Engineer: The target is 3-hydroxyacyl-[acyl-carrier-protein] dehydratase from Bacillaceae.

Target sequence: MKKNKPWILFDNIITKEKEKIVTMKFISHSDYFLTGHFENYSVYPGVLLLEGIKQSAMEMECLMGYELQKIQARFLQPVLPGIIVTYDINLIRENELIELKAEGMSEDLTPFIKCKLTFRRSRSA

Starting binder: PRYYLAAPGDFDVRISDARFERVLERFREFVRALRRGEPPGEEMSAEELDLVLRLANFVELAQ

This is the structural model for those sequences.
Amino acid sequence: MKKNKPWILFDNIITKEKEKIVTMKFISHSDYFLTGHFENYSVYPGVLLLEGIKQSAMEMECLMGYELQKIQARFLQPVLPGIIVTYDINLIRENELIELKAEGMSEDLTPFIKCKLTFRRSRSA
Amino acid sequence: PRYYLAAPGDFDVRISDARFERVLERFREFVRALRRGEPPGEEMSAEELDLVLRLANFVELAQ
């Protein structure tokens, strides 16, 4: 039986097309962070940005039966609680592997992460 | 030691779904230990800790 993920890291699907998905997430102090442990502020962890992007991508039908193989990412600037982020994910290659280009942006279109996710066909259960 | 979420950086890693899920679980454990004021990462291999720190964008700073 599949184990449910401890977090669902996107809130809404804004756009869902054959080769594109756009989702959004409100980054709140209560989601998951280390409030009070870092001196004056909390920063949203980059791994949660990546998981949010991955969860969003897996809503695309083209990824059915595929699993993650590789992550290439650039973290451009930190994300603080209290903002809305948008994950804009586009299919750029579909052959034996599926490659997606993703960007995470604040509501003013300031980018905070750019990444490429590569997926391969899962071994069937 | 204190940990800070780092300035922007790059990484390029081959990682399976199962490995990424394990890194997330280890990150959750890491955060739990920090919130309790306990030493984080004691149960992780060096490789796992490195992945957690790189993917969480953490930097360990001497204080």

Analyst: Every structure and outcome here comes from a computer prediction, not a laboratory measurement.

Engineer: The first step makes the binder swaps Y3F and I15N. Tyr3 grazes target Phe38, while Ile15 pairs its backbone with target Gln69 and leans on Ile71.

Analyst: Predicted affinity falls sharply, and no reliable pose emerges. Polar asparagine may suit the Ile71 surface poorly, though the two swaps can't be separated.

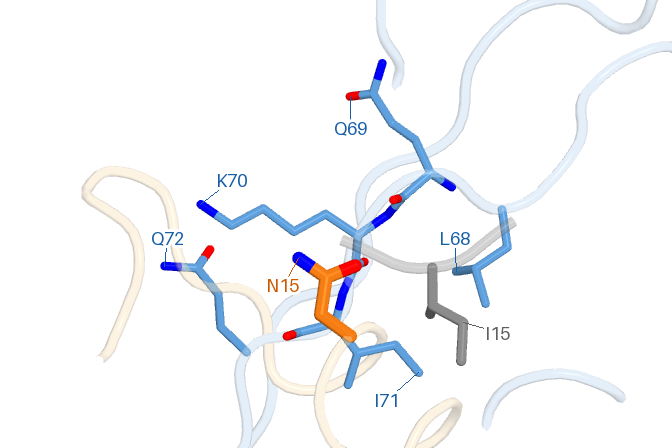
I15N, laid onto the earlier pose near target Gln69 and Ile71, with the old side chain gray, the new one orange and target residues blue. Dashes in these pictures mark polar contacts in a single prediction; the text goes by what most predictions agree on, which may be fewer bonds.

Engineer: What about V13N with A56S? Val13 makes a backbone hydrogen bond to target Ile71, and Ala56 brushes target Pro45, Gly46 and Val47.

Analyst: The binder can't be placed with confidence, and predicted affinity drops steeply. Asparagine favors strands less than valine does, which could weaken the pairing.

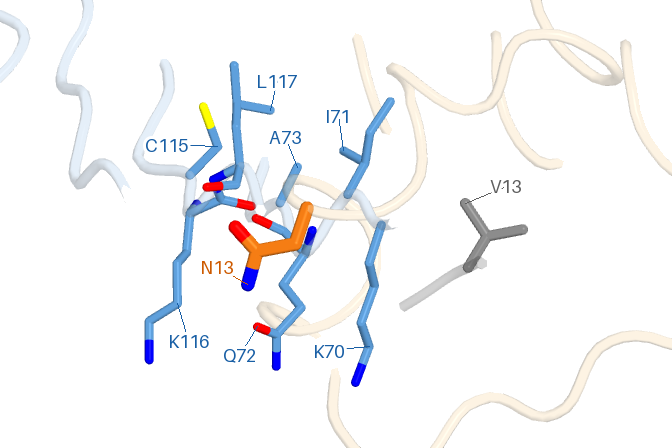
V13N, laid onto the earlier pose near target Ile71 and Ala73.

Engineer: Next come D12E and I15K. Asp12 has a salt bridge to target Lys70 and a hydrogen bond to Gln72, and Ile15 lies against target Ile71.

Analyst: Predicted affinity falls a long way, leaving no dependable pose. Glutamate preserves the charge, so the likelier trouble is lysine on a hydrophobic surface.

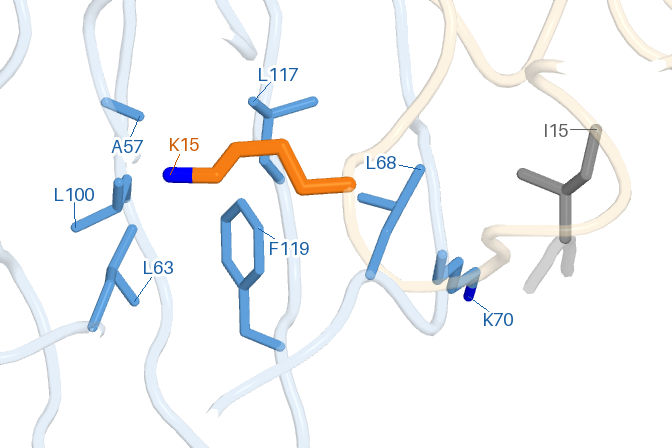
I15K, laid onto the earlier pose near target Leu68 and Lys70.

Engineer: And Y3V with L5P? Tyr3 is at the fringe of target Phe38, and Leu5 rests on target Val43 and Pro45.

Analyst: Predicted affinity rises, and this becomes the working design. Val3 still only skims Phe38, but Pro5 sits against target Phe38 and Tyr41. Binder Arg35 reaches target Phe33 and binder Asn57 reaches target Val43, although binder Asp10 loses its salt bridge to target Arg74. Proline's ring often fits well against aromatics, a plausible contribution here.

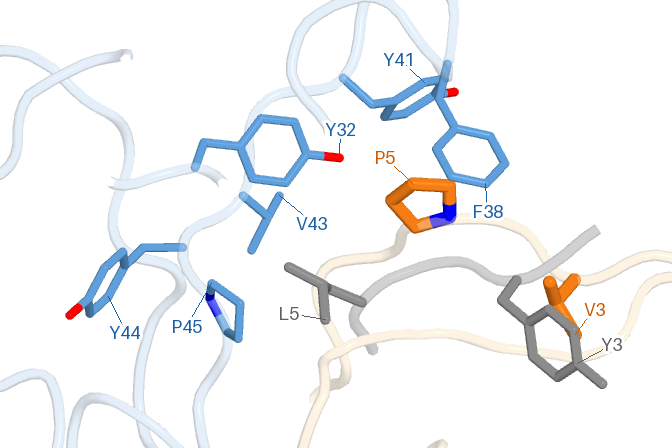
L5P and Y3V, with target Phe38, Tyr41, Val43 and Pro45.

Engineer: On that design, take R14E and A56G. Arg14 lies against target Gln72, and Ala56 lightly touches target Pro45 and Gly46.

Analyst: The pair raises predicted affinity and joins the working design. Glu14 forms a salt bridge with target Lys70 and a hydrogen bond to Gln72, while Gly56 just brushes Pro45. An acid probably suits that lysine better than another positive charge, though glycine may also contribute.

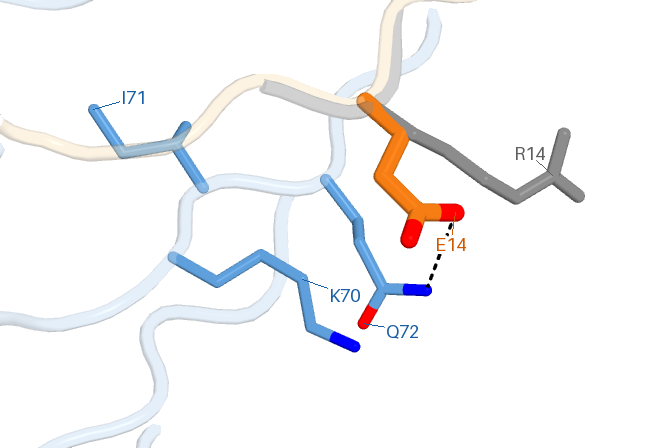
R14E, with target Lys70 and Gln72.

Engineer: How about E14D and R35K? Glu14 holds target Lys70 and Gln72. Arg35 rests on target Tyr32 and hydrogen-bonds to the backbone there and at Thr35.

Analyst: Predicted affinity holds level, so neither is adopted. Asp14 keeps the salt bridge and Lys35 the backbone bonds, suggesting that these positions tolerate a different length with the same charge.

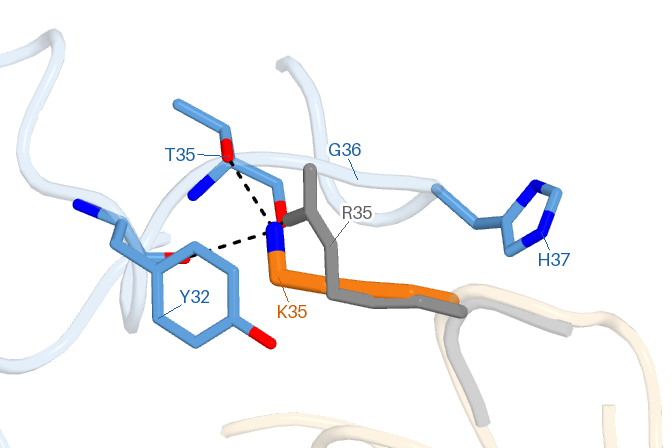
R35K, with target Tyr32 and Thr35.

Engineer: Now E21V and L55Y. Glu21 forms salt bridges with target Lys2, Lys5 and Lys54. Leu55 bonds to the backbone of target Gly46 and Val47 and nestles against Val47 and Phe75.

Analyst: There is a large fall in predicted affinity. The pose shifts, Val21 makes no salt bridges, and Tyr55 retains only the backbone bond to Val47. Lost charge pairing and a poorly fitting ring could both matter.

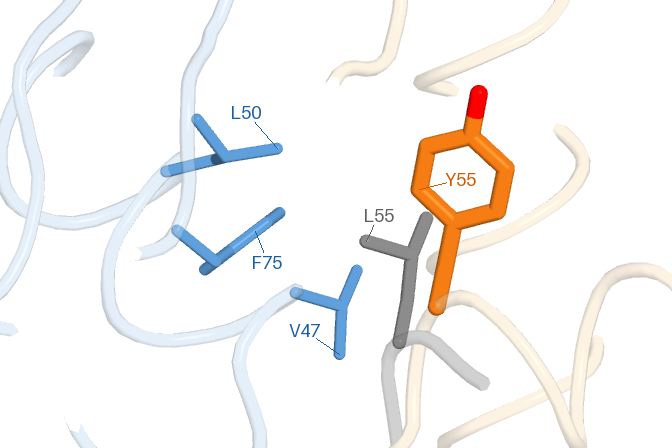
L55Y, with target Val47, Leu50 and Phe75.

Engineer: What of R35L with L55S? Arg35 bonds to target Tyr32 and Thr35, and Leu55 sits by target Gly46, Val47 and Phe75.

Analyst: Predicted affinity sinks far below the working design's. In a shifted pose, Leu35 meets target Phe33 and Ser55 meets target Pro45, both without the old backbone bonds. Serine may be too small and polar to replace leucine's hydrophobic contacts.

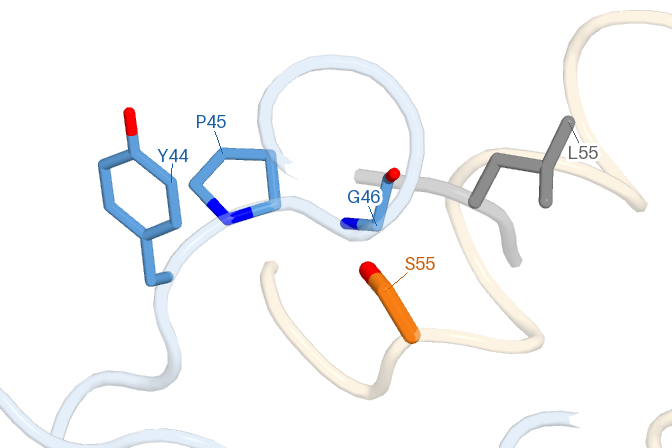
L55S, with the old binder laid onto the new pose near target Tyr44, Pro45 and Gly46.

Engineer: Consider I15W and F20M. With the strand now in a different register, Ile15 pairs with target Ile71. Phe20 sits among target Val47, Leu50, Glu51 and Ile71.

Analyst: Predicted affinity plunges, and no trustworthy pose remains. Both newcomers are hydrophobic, so shape may be the issue: tryptophan is bulky, and methionine lacks a flat ring.

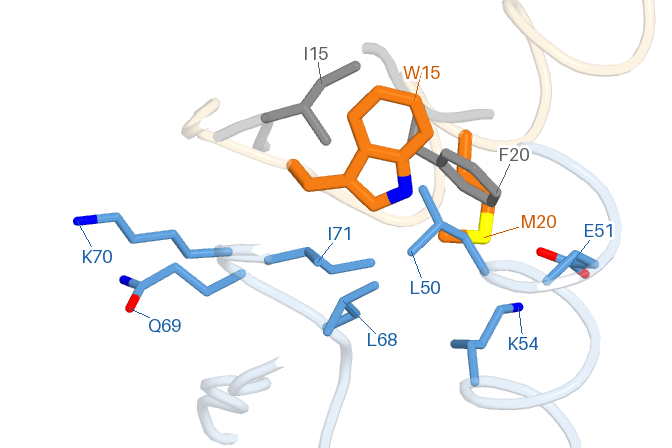
F20M and I15W, with target Leu50, Glu51 and Ile71.

Engineer: Then P8F and F27Y? Pro8 skims target Phe75, Leu76 and Gln77, and Phe27 contacts target Phe33, Pro45, Val47 and Leu48.

Analyst: Little changes in predicted affinity, and the working design stays. Phe8 finds no lasting partner, while Tyr27 keeps all those contacts except Phe33. The site apparently accepts an added hydroxyl.

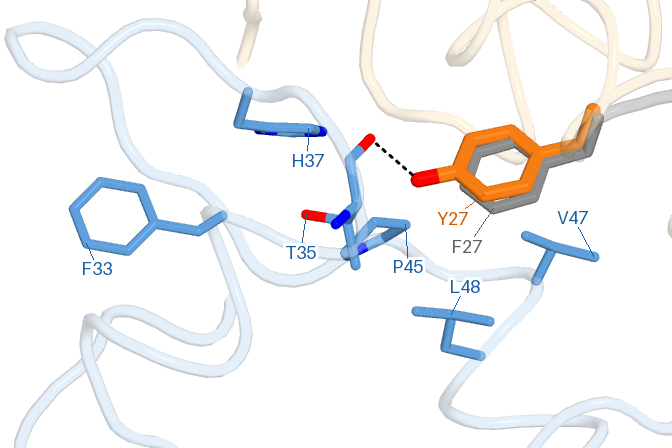
F27Y, with target Phe33, Pro45, Val47 and Leu48.

Engineer: What about P8L and R35W? Pro8 is on the edge of target Phe75, and Arg35 has its backbone bonds to target Tyr32 and Thr35.

Analyst: Predicted affinity is about the same, so both are set aside. Leu8 grazes target Phe75 and Pro78, and Trp35 trades the hydrogen bonds for contact with target Phe33 and His37. Arg35 seems replaceable, which points toward L55S in the earlier fall with R35L.

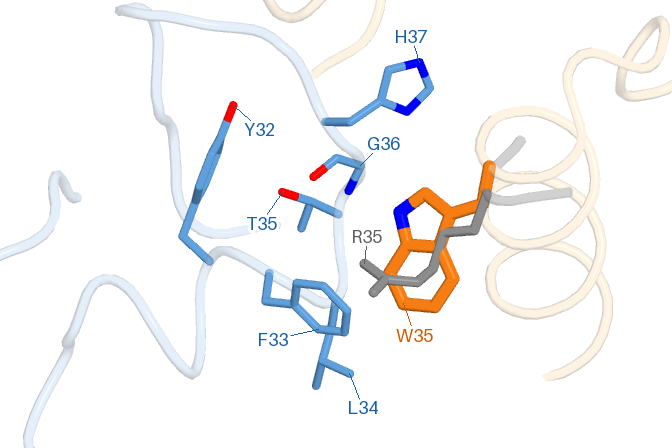
R35W, with target Phe33 and His37.

Engineer: Pair P8L with V13T instead. Pro8 has only its light contacts, while Val13 lies on target Ala73 and pairs with its backbone.

Analyst: Here predicted affinity falls. Leu8 still grazes Phe75, but the strand slips back to its starting register: Thr13 pairs with target Ile71, and binder Phe11 moves from target Phe75 to Ala73. Since P8L was tolerated before, threonine is the likelier cause, perhaps because its hydroxyl suits this spot less than a methyl.

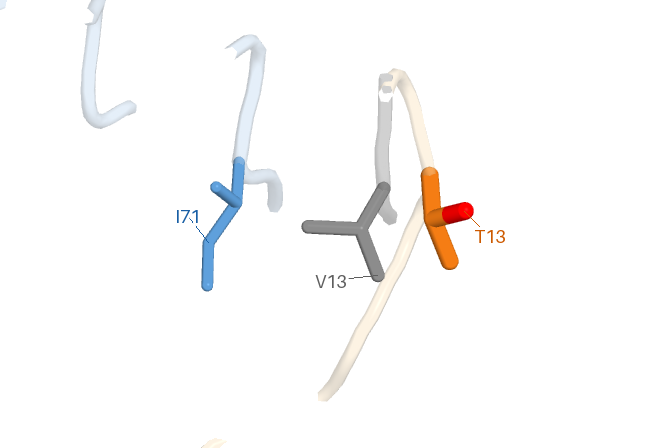
V13T, with the old binder laid onto the new pose near target Ile71.

Engineer: And V3Y with V31R? Val3 touches target Tyr41, and Val31 touches target Phe33.

Analyst: Predicted affinity climbs, and both enter the working design. The restored Tyr3 has no stable target contact. Arg31 keeps Phe33 and hydrogen-bonds to the backbone of target Tyr32, a bond binder Arg35 gives up. Binder Pro5 also gains target Thr35 and Gly36. Arginine's long stem and polar tip may suit this loop, but neither swap is isolated.

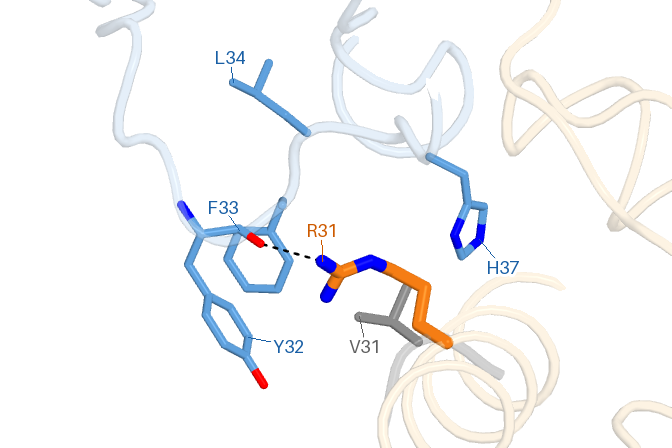
V31R, with target Tyr32 and Phe33.

Engineer: From there, Y3M and D12P? Tyr3 has no regular partner, and Asp12 now forms a salt bridge with target Arg74.

Analyst: A steep fall in predicted affinity follows. Met3 also lacks a partner, and Pro12 only brushes target Ala73 and Arg74. Proline removes the salt bridge and probably distorts the pairing strand.

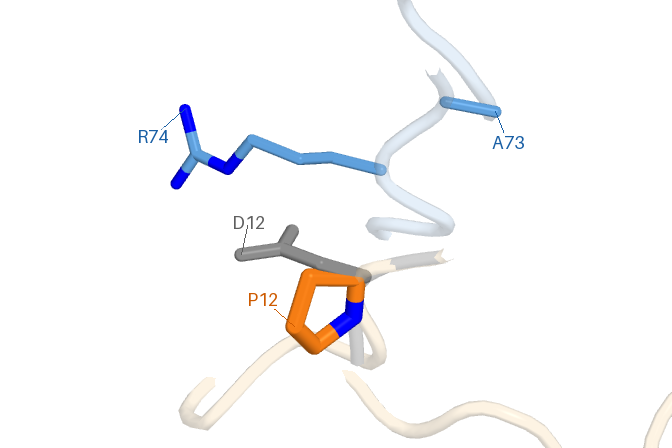
D12P, with target Ala73 and Arg74.

Engineer: Next are F20R and F58L. Phe20 lies among target Val47, Leu50, Glu51 and Ile71, and Phe58 rests on target Thr35.

Analyst: Predicted affinity falls heavily, with no credible pose. Even with Glu51 nearby, this mostly hydrophobic site is probably a poor home for arginine, though losing Phe58 may add to the cost.

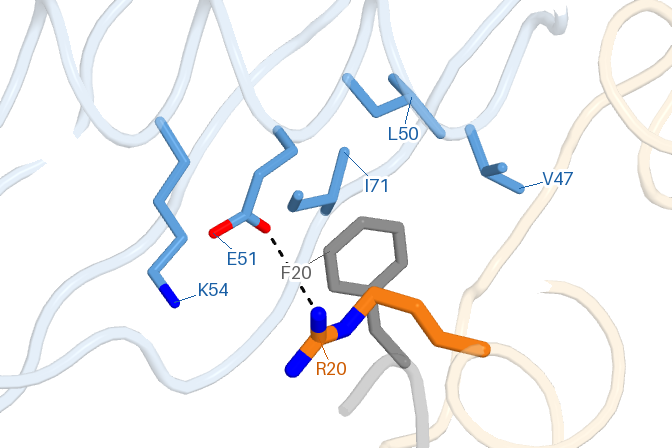
F20R, with target Val47, Leu50, Glu51 and Ile71.

Engineer: How about D10P and V23A? Asp10 touches target Leu76, and Val23 has no consistent target contact.

Analyst: Predicted affinity hardly moves, and the working design stands. Pro10 skims target Phe75 and Leu76, and Ala23 stays clear of the target. Proline may be tolerated here because position 10 is in a loop, just before the pairing strand.

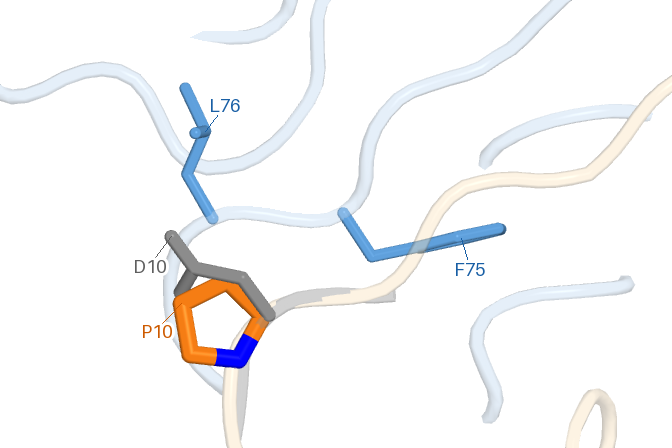
D10P, with target Phe75 and Leu76.

Engineer: Which design comes out best overall?

Analyst: The one carrying L5P, R14E, V31R and A56G. Its predicted affinity is far above the start's, and its modelled interface is confident.

Final binder: PRYYPAAPGDFDVEISDARFERVLERFREFRRALRRGEPPGEEMSAEELDLVLRLGNFVELAQ

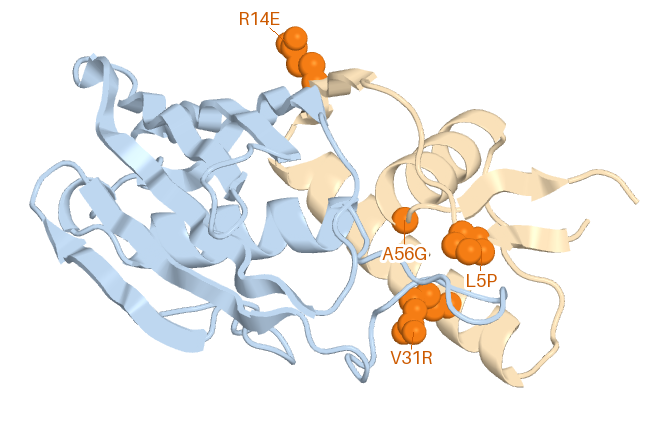
The whole final complex, with the target pale blue, the binder pale orange and side chains that differ from the start as orange spheres.

Engineer: So what does this target want from a binder?

Analyst: The predictions favor a strand whose Phe11, Val13 and Ile15 pair with target Phe75, Ala73 and Ile71, with acids at binder positions 12 and 14 facing target Arg74 and Lys70. They favor binder Phe20 and Leu55 on the hydrophobic surface around target Val47, an aromatic at position 27, and acidic Asp17 and Glu21 near target Lys54. Binder Pro5 and Arg31 appear to suit the target loop spanning Tyr32 to Tyr41, while binder positions 8, 10, 23 and 35 look tolerant.

Because the swaps come in pairs, individual roles remain inferences. Still, the predictions argue against proline in the pairing strand, polar side chains at binder positions 13 and 15, extra bulk at 15, and replacing Phe20 or Leu55.